# Substitutions in a minibinder against a DUF6646 family protein

The target is a DUF6646 family protein from Lutimonas.

Target sequence: MKNIFFTLGFVLFSFTGFSQSYEGKSDSKISIGYEAYGFGNGIKAAYDYGLSDMFSIGGGGTVYFSGDENDYLLFVRSQLHLGIALDLPRKFDLYPGLQIGYLSSEKIGVAGYLGLRYFVSKKVGIYAEIGNTGSIGLSINV

Starting binder sequence: EKKKPKRFGDDPEALLAAIAVWVELIKVALKGDKDKEKEISIKSLLVVLYIINNGPYIFDDDDN

Co-folded model of the target and the binder:
């Protein structure tokens, strides 16, 4: 009896997947975090919108603390969300991403990264991104 | 040594190809073509890995 209830509860919980890191098409997230390296270090904010089960497009900006080369970056980005394709736990998403932006020095910057996002609730998650840029912060489903 | 962005010219054809894949990804996602999307997603992953390994890149608008 008890084992059947636990097994059925586990299966139902897995199907419902209420704490989703990437919800597919129309997924809408705001992220804010600290960018430790890349074209500088500073505060990054982004909005990402799901175009499909695997792909999102977004944009945002980074404001740098040390303006030696650049004061800011305005960027667009796209992320490939592997969580659904790889059947990861629904609170996790692994997302390679590509970022193209306009640096305040009048140059175009291109960077790639690998991101991991973990949602602690239905609304709020944490993220870490590593690669050509490195950042860590919060993501909010909106 | 601190990591610095590379300048344009190291591999311009590869980077232009990467941007083209990204544009195609957007087109395919908007059309909802799941078979083509799967094909493009493999290319997109390879592009991102290539850029992580060889980048970042900076393109100077003032070409001297």
């Amino acid at each position: 009896m008890k084992n059947i209830f636990f097994t059925l509860g586990f299966v139902l919980f897995s199907f419902t997947g209420f704490s989703q890191s990437y919800e597919g098409k129309s997924d809408s997230k705001i992220s804010i975090g600290y960018e430790a390296y890349g074209f500088g270090n500073g505060i990054k904010a982004a909005y990402d919108y799901g175009l499909s089960d695997m792909f999102s497009i977004g944009g945002g900006g980074t404001v740098y603390f040390s303006g030696d080369e650049n004061d800011y970056l305005l960027f667009v980005r796209s992320q490939l969300h592997l969580g659904i394709a790889l059947d990861l736990p629904r609170k996790f998403d692994l997302y390679p991403g590509l970022q193209i932006g306009y640096l305040s020095s009048e140059k175009i910057g291109v960077a790639g990264y690998l991101g991991l996002r973990y949602f602690v609730s239905k609304k709020v998650g944490i993220y870490a991104e590593i690669g050509n840029t490195g950042s860590i912060g919060l993501s909010i489903n909106v | 040594e601190k990591k610095k962005p590379k300048r344009f010219g190291d591999d311009p054809e590869a980077l232009l190809a990467a941007i083209a894949v990204w544009v195609e990804l957007i087109k395919v996602a908007l059309k909802g073509d799941k078979d083509k999307e799967k094909e493009i997603s493999i290319k997109s992953l390879l592009v991102v890995l290539y850029i992580i390994n060889n980048g970042p890149y900076i393109f100077d608008d003032d070409d001297n």

None of these binders has been made or assayed, and every structure and outcome is a computed prediction.

## 1. I19V/L45F

Binder I19, in the first helix, has no persistent target contact, while L45, in the second, rests against target P96. The variant ranks about level with the starting design, which is retained. V19 remains out of contact and F45 still meets P96, suggesting room for a larger hydrophobic side chain but little use for it.

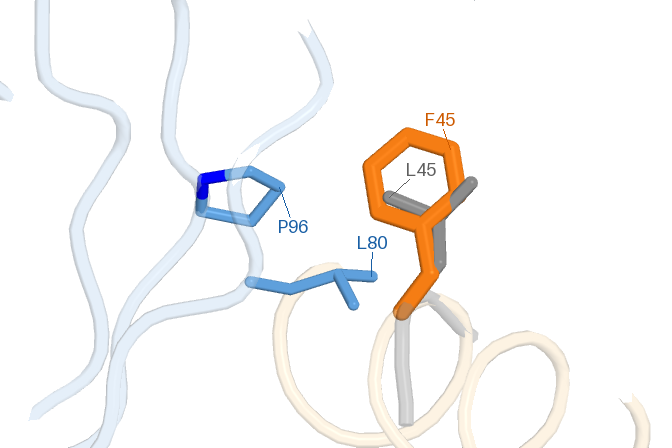
L45F beside target L80 and P96, with the old side chain gray, the new one orange and target residues blue. Here and below, any dashes link polar atoms that lie close in one sampled model; a bond that most other predictions lack is treated as absent in the text.

## 2. I51Q/F59L

Binder I51 contacts target L98 and A111, and its backbone hydrogen-bonds to N132. F59, in the binder's strand, pairs backbone to backbone with target I108 and touches I108 and V110. The variant ranks lower and is dropped. Its pose is too uncertain to assign contacts. Polar glutamine may suit the nonpolar patch poorly, but either substitution could be responsible.

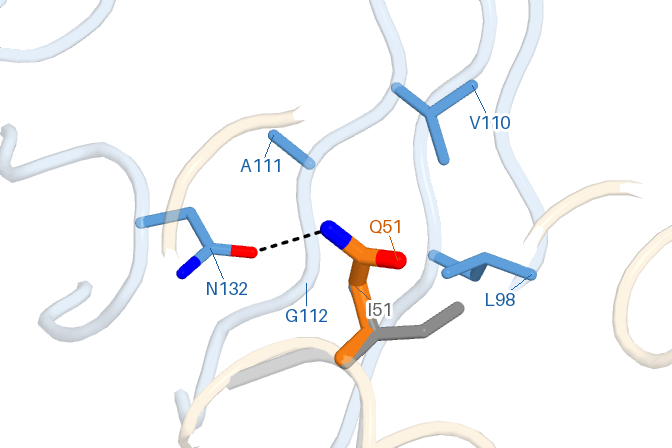
I51Q with target L98, V110, A111, G112 and N132.

## 3. L25I/L30F

In the binder's first helix, L25 lies against target F55 and L30 grazes target L51. The calculation strongly disfavors this pair, so the starting design stands. No reliable pose emerges. A branch near the backbone at 25, or a ring at 30, might disturb how the helix fits.

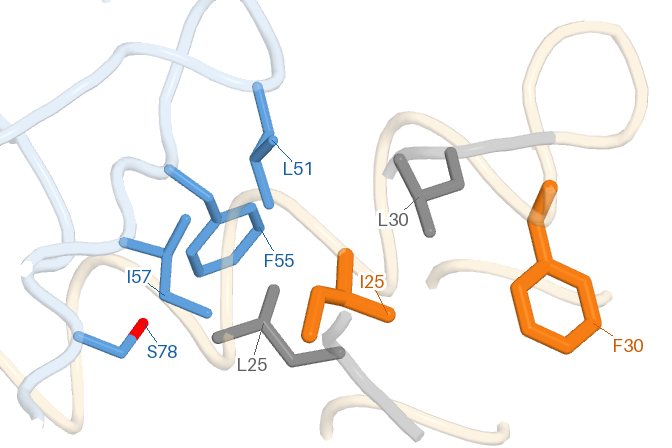
L25I/L30F laid onto the earlier design's pose, with target L51, F55, I57 and S78.

## 4. E37Y

Binder E37, in the second helix, hydrogen-bonds to target S52 and contacts F55. Predicted affinity increases greatly, and the variant becomes the best design so far.

The pose shifts: Y37 hydrogen-bonds to target D53 and lies against D53, M54 and A85. Binder W22 also trades its packing against target V76, R77 and S78 for Q79, L80 and P96. Tyrosine probably suits this site because it removes a negative charge near D53, supplies a hydrogen-bond donor and covers nonpolar surface with its ring.

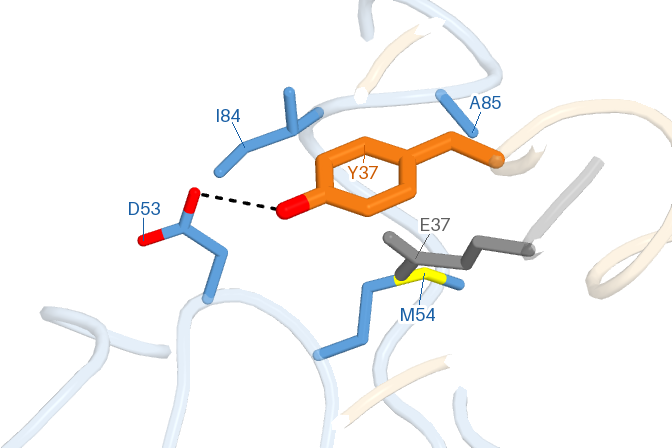
E37Y with target D53, M54, I84 and A85, the old binder laid onto the new pose.

## 5. P56T/I58Y

Binder P56, in the loop before the strand, touches target F39 and N132, while binder I58 meets target F39, L103 and K107. The ranking is essentially unchanged, and neither substitution is kept. T56 only brushes target F39, V110, A111 and N132, as Y58 does K107, I108 and G109. Binder I51 also loses target L98. The contacts do not explain why this looser fit costs so little.

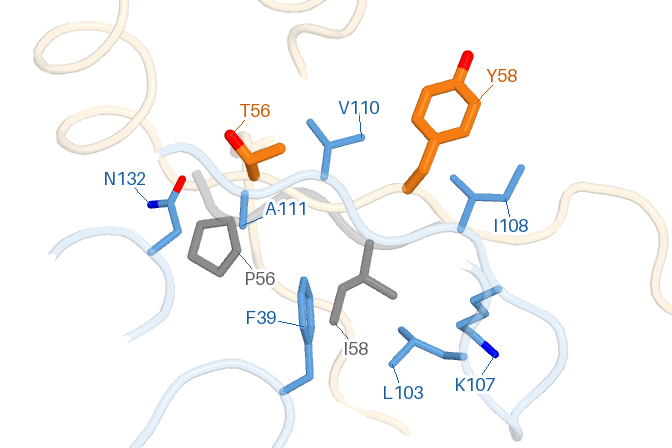
P56T/I58Y with target F39, L103, K107, I108, V110, A111 and N132.

## 6. Y37R/F59Y

Binder Y37 hydrogen-bonds to target D53 and touches M54 and A85, while binder F59 pairs with and leans on target I108. The variant scores on a par with the best design so far, which stays in place. R37 forms a salt bridge with target D53 and lies along M54, I84 and A85, and Y59 preserves the pairing. Arginine plausibly does the same job as tyrosine, offering a donor at the end of a long, partly nonpolar side chain.

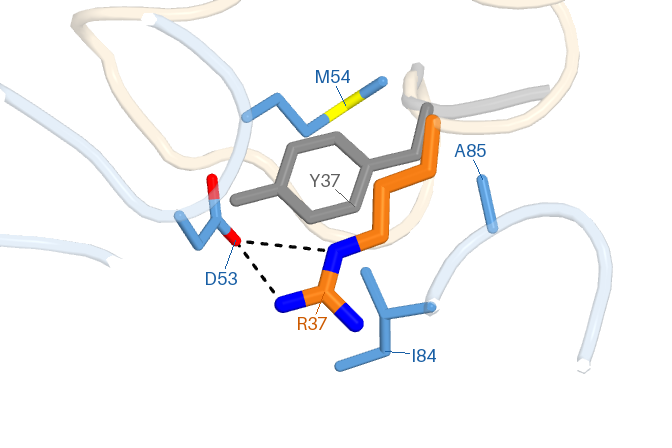
Y37R with target D53, M54, I84 and A85.

## 7. L30H/G55D

Binder L30 sits against target L51 and F55, and the backbone of binder G55, in the loop, hydrogen-bonds to target N132. The variant ranks far worse and is discarded. H30 has only glancing contact with target L51 and S52, and D55 has no lasting partner. Histidine may be too polar for the hydrophobic patch, or the loop may need glycine's flexibility.

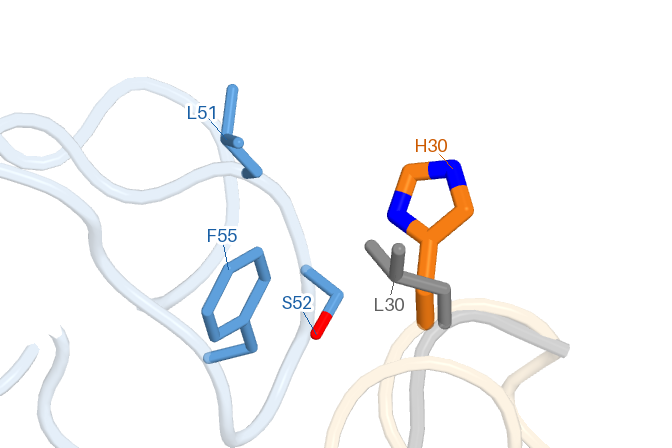
L30H with target L51, S52 and F55.

## 8. V28L/Y57F

Binder V28, in the first helix, makes no sustained target contact. Y57, in the strand, pairs with the backbone of target V110 and also rests against that residue. The variant ranks higher, and both substitutions are carried forward.

L28 stays off the target, and F57 keeps only the backbone bond. Elsewhere, binder A29 gains a backbone hydrogen bond to target S52, and binder I40 and S44 reach target L80 and P96 respectively, while contacts with target Q79 and L103 lapse. The benefit may come indirectly from how the helices settle, and cannot be assigned to either substitution.

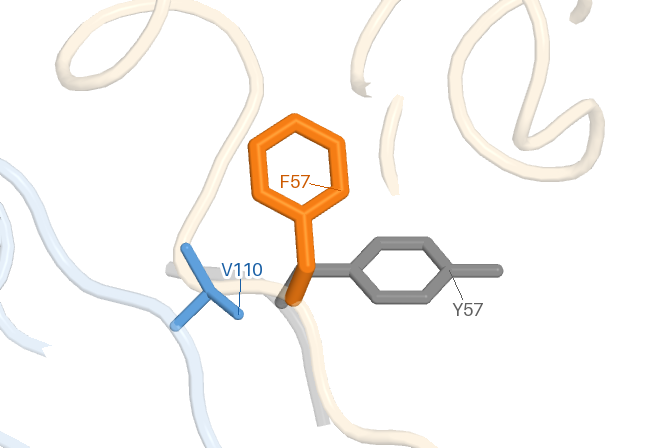
Y57F beside target V110.

## 9. I51V

Binder I51, late in the second helix, contacts target L98. Predicted affinity hardly moves, and isoleucine is retained. V51 keeps target L98 and adds G112, so a smaller branched hydrophobic residue appears sufficient here.

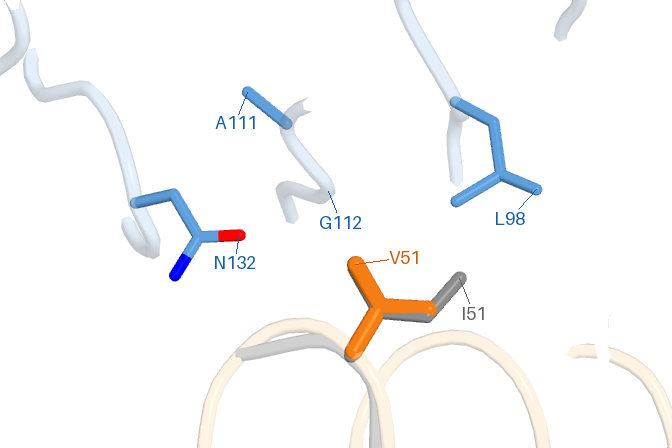
I51V with target L98, A111, G112 and N132.

## 10. L15F/G55A

Binder L15, in the first helix, has no regular partner, whereas binder G55 makes its backbone bond to target N132. The pair scores below the best design so far and is set aside. F15 reaches target V110, but A55 loses the bond. Even a methyl group may disturb this loop, although a cost from F15 cannot be excluded.

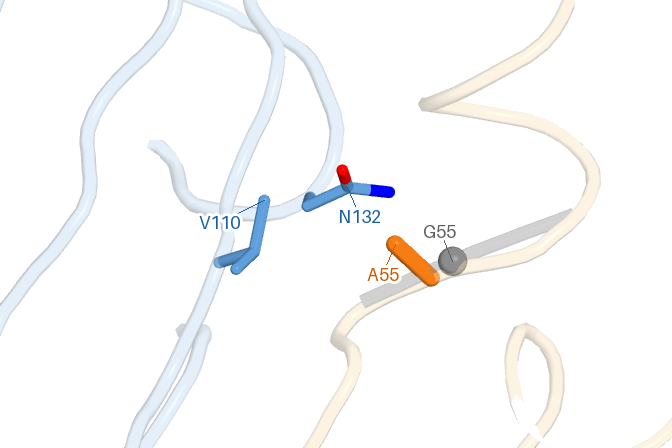
G55A with target V110 and N132.

## 11. E1Q/F8N

E1 and F8 lie in the binder's N-terminal loop, neither in stable contact with the target. The calculation favors the variant, making it the best design so far. Q1 and N8 also stay clear of the target, and the only added contact joins binder I51 to target G112. The interface offers little explanation, though removing a charge or an aromatic ring might affect the binder itself.

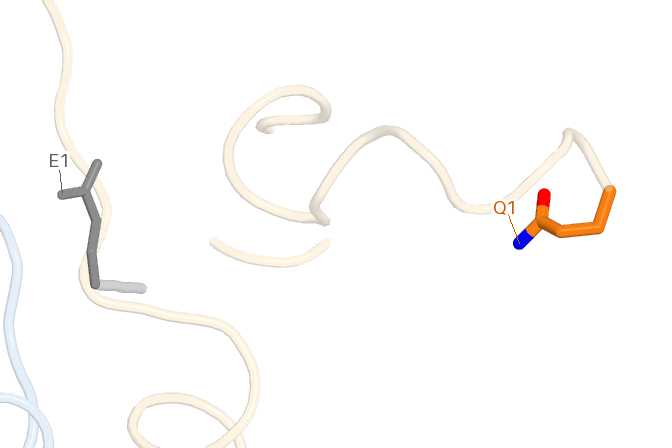
E1Q, the old binder laid onto the new pose, with no target residue near enough to draw.

## 12. I26H/S41E

Binder I26, in the first helix, touches target F55, and S41, in the second, touches target L82. Predicted affinity decreases sharply, and the pair is rejected.

Both new residues nevertheless form hydrogen bonds, H26 to target S78 and E41 to the backbone of target A85. Meanwhile binder A29, I40 and S44 lose their links to target S52, L80 and P96 respectively. Burying polar groups among hydrophobic residues probably costs more than the new bonds return.

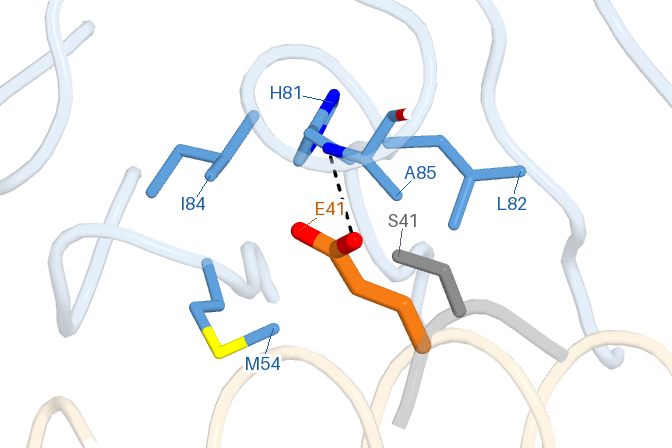
S41E with target M54, H81, L82, I84 and A85.

## 13. Y37N/V48S

Binder Y37 hydrogen-bonds to target D53 and covers M54, I84 and A85, while binder V48 meets target P96 and Y113. The variant ranks lower and is not adopted. N37 retains only M54, S48 retains only P96, and the salt bridge from binder D60 to target K107 disappears. Both replacements seem too small or too polar to cover the same surface.

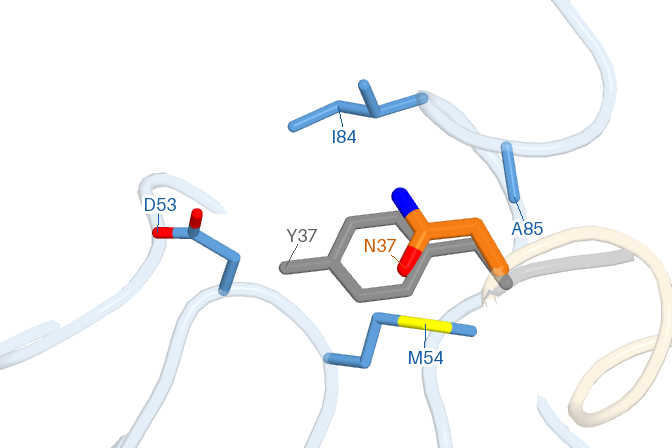
Y37N with target D53, M54, I84 and A85.

## 14. L30M/S44E

Binder L30 contacts target L51 and F55, and S44, midway along the second helix, faces target L80 and P96. The variant scores far below the best design so far and is dropped. Both new residues keep those partners, but binder W22 and I40 lose target L80, and binder A29 loses its bond to target S52. A larger, charged residue against L80 and P96 is a plausible cause, though M30 may contribute.

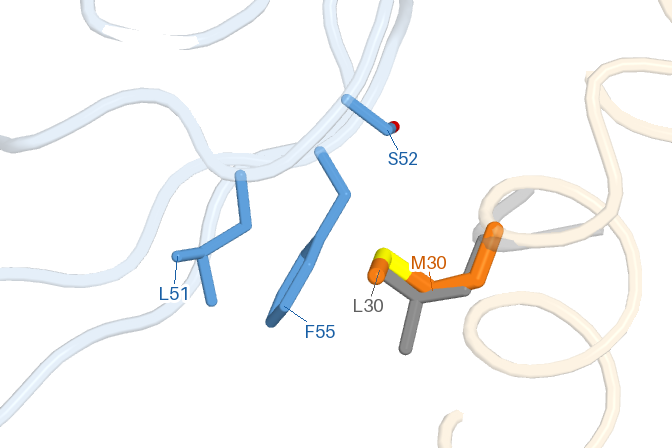
L30M with target L51, S52 and F55.

## 15. A29Y/K38I

The backbone of binder A29 hydrogen-bonds to target S52, and K38, in the second helix, skims target A85. This pair is heavily disfavored by the calculation and goes no further.

I38 remains peripheral. Y29 spreads over target S52 through F55 and bonds to the backbones of D53 and M54, while binder Y37 loses D53 and binder L30 loses F55. The new ring appears to compete with its neighbors for the same stretch of target.

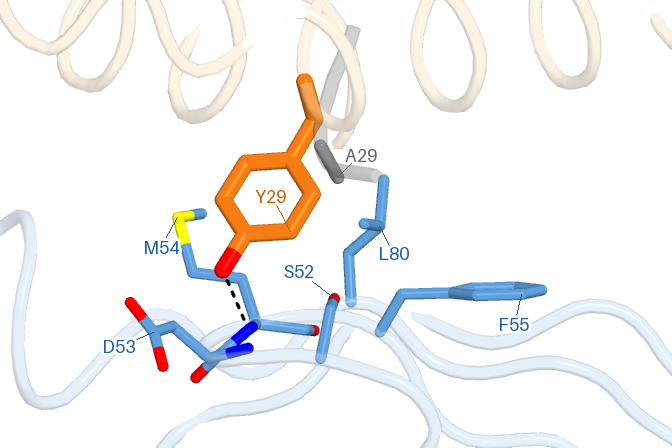
A29Y with target S52, D53, M54, F55 and L80.

## 16. I26V

Binder I26 leans on target F55. The variant ranks about the same, so I26 stays. V26 still reaches F55, which suggests that isoleucine's extra carbon is dispensable.

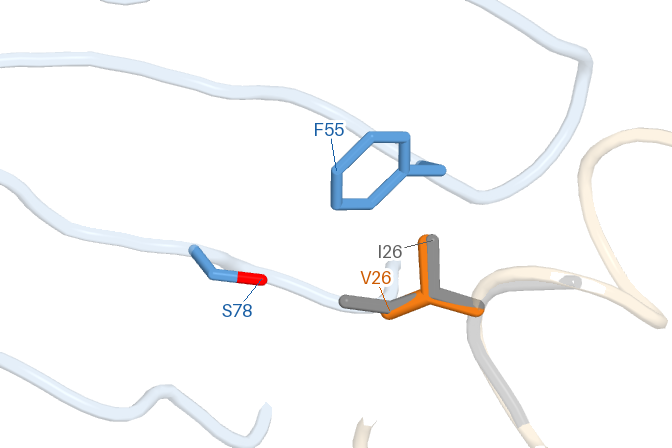
I26V with target F55 and S78.

## 17. I40R/G55S

Binder I40, in the second helix, contacts target M54 and L80, and binder G55 now only grazes target N132. The variant ranks much lower and is discarded. S55 keeps that light touch, but R40 finds no lasting partner, and binder Y37 and S41 lose target D53 and L82 respectively. Arginine probably fits this hydrophobic site poorly, and replacing the glycine may add to the cost.

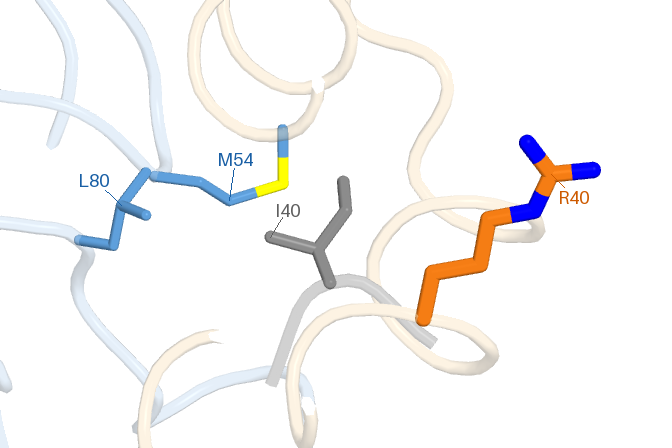
I40R with target M54 and L80.

## 18. I26M/I51N

Binder I26 meets target F55, and binder I51 meets target L98 and G112. A large decrease in predicted affinity rules out the pair. M26 keeps F55, whereas N51 trades its packing for a backbone bond to target N132. Binder I52 loses target G112 and Y113, and binder L45 moves from target P96 to L114. As with glutamine, a polar residue at 51 may unseat the helix end, although neither amide is examined alone.

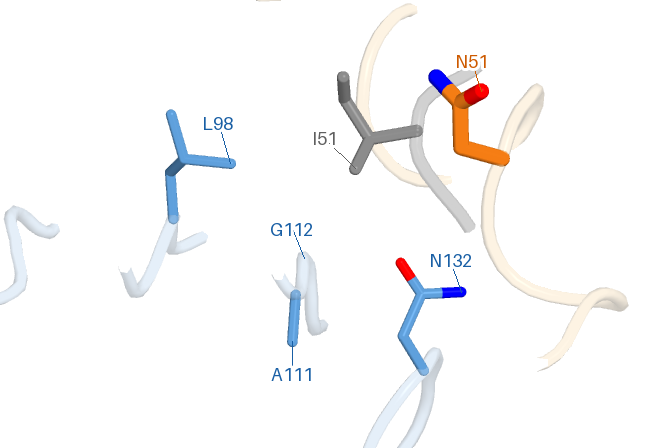
I51N with target L98, A111, G112 and N132.

## 19. P56V/F59V

Binder P56 rests on target F39 and N132, and binder F59 pairs with the backbone of target I108. The variant ranks worse and is not kept. The valines preserve these contacts and add packing against target V110 and I108, but binder A29, I40 and I51 lose target S52, L80 and G112 respectively. Local contacts do not explain the decline, which may reflect a change in how the helices sit.

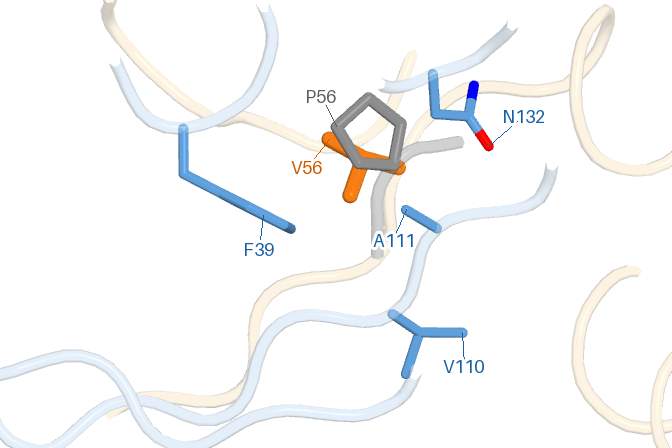
P56V with target F39, V110, A111 and N132.

## The final design and what the predictions favor

The best design overall is variant 11, which carries E1Q/F8N/V28L/E37Y/Y57F. It ranks far above the starting design, and its interface is predicted with confidence.

Final binder sequence: QKKKPKRNGDDPEALLAAIAVWVELIKLALKGDKDKYKEISIKSLLVVLYIINNGPFIFDDDDN

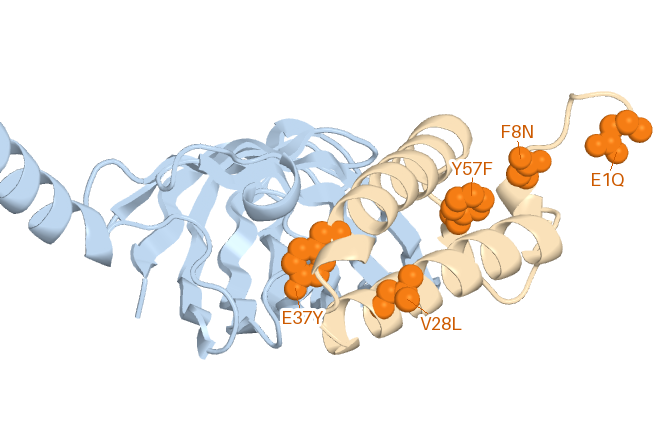
The final complex, with the target pale blue, the binder pale orange and side chains that differ from the start as orange spheres.

The predictions favor a largely hydrophobic face built from both binder helices. In the first, W22 hydrogen-bonds to target S78 and covers L80 and P96 through L98, while binder I26 and L30 meet target F55. In the second, I40, L45, V48, I51 and I52 cover a surface that includes target M54, L80, L82, P96, L98 and Y113. Valine is tolerated at binder positions 26 and 51, and the favored designs keep small residues at 29, 41 and 44.

Binder position 37 gives the clearest lesson. The calculation prefers a long side chain that donates a hydrogen bond to target D53 while covering M54, I84 and A85. Tyrosine does this, and arginine appears comparable.

Beyond the helices, binder P56 and I58 contact target F39, residues 57 and 59 pair with the backbones of target V110 and I108, and binder D60 forms a salt bridge with target K107. The better-ranked designs have aromatic residues at 57 and 59.

The predictions argue against charge at binder positions 40, 41 and 44, polar residues at 26, 48 and 51, bulk at 29, and replacement of L30 or G55. These cautions come from paired substitutions, so each is provisional. Added contacts tend to be disfavored when they come at the expense of the existing fit around target S52, D53 and L80.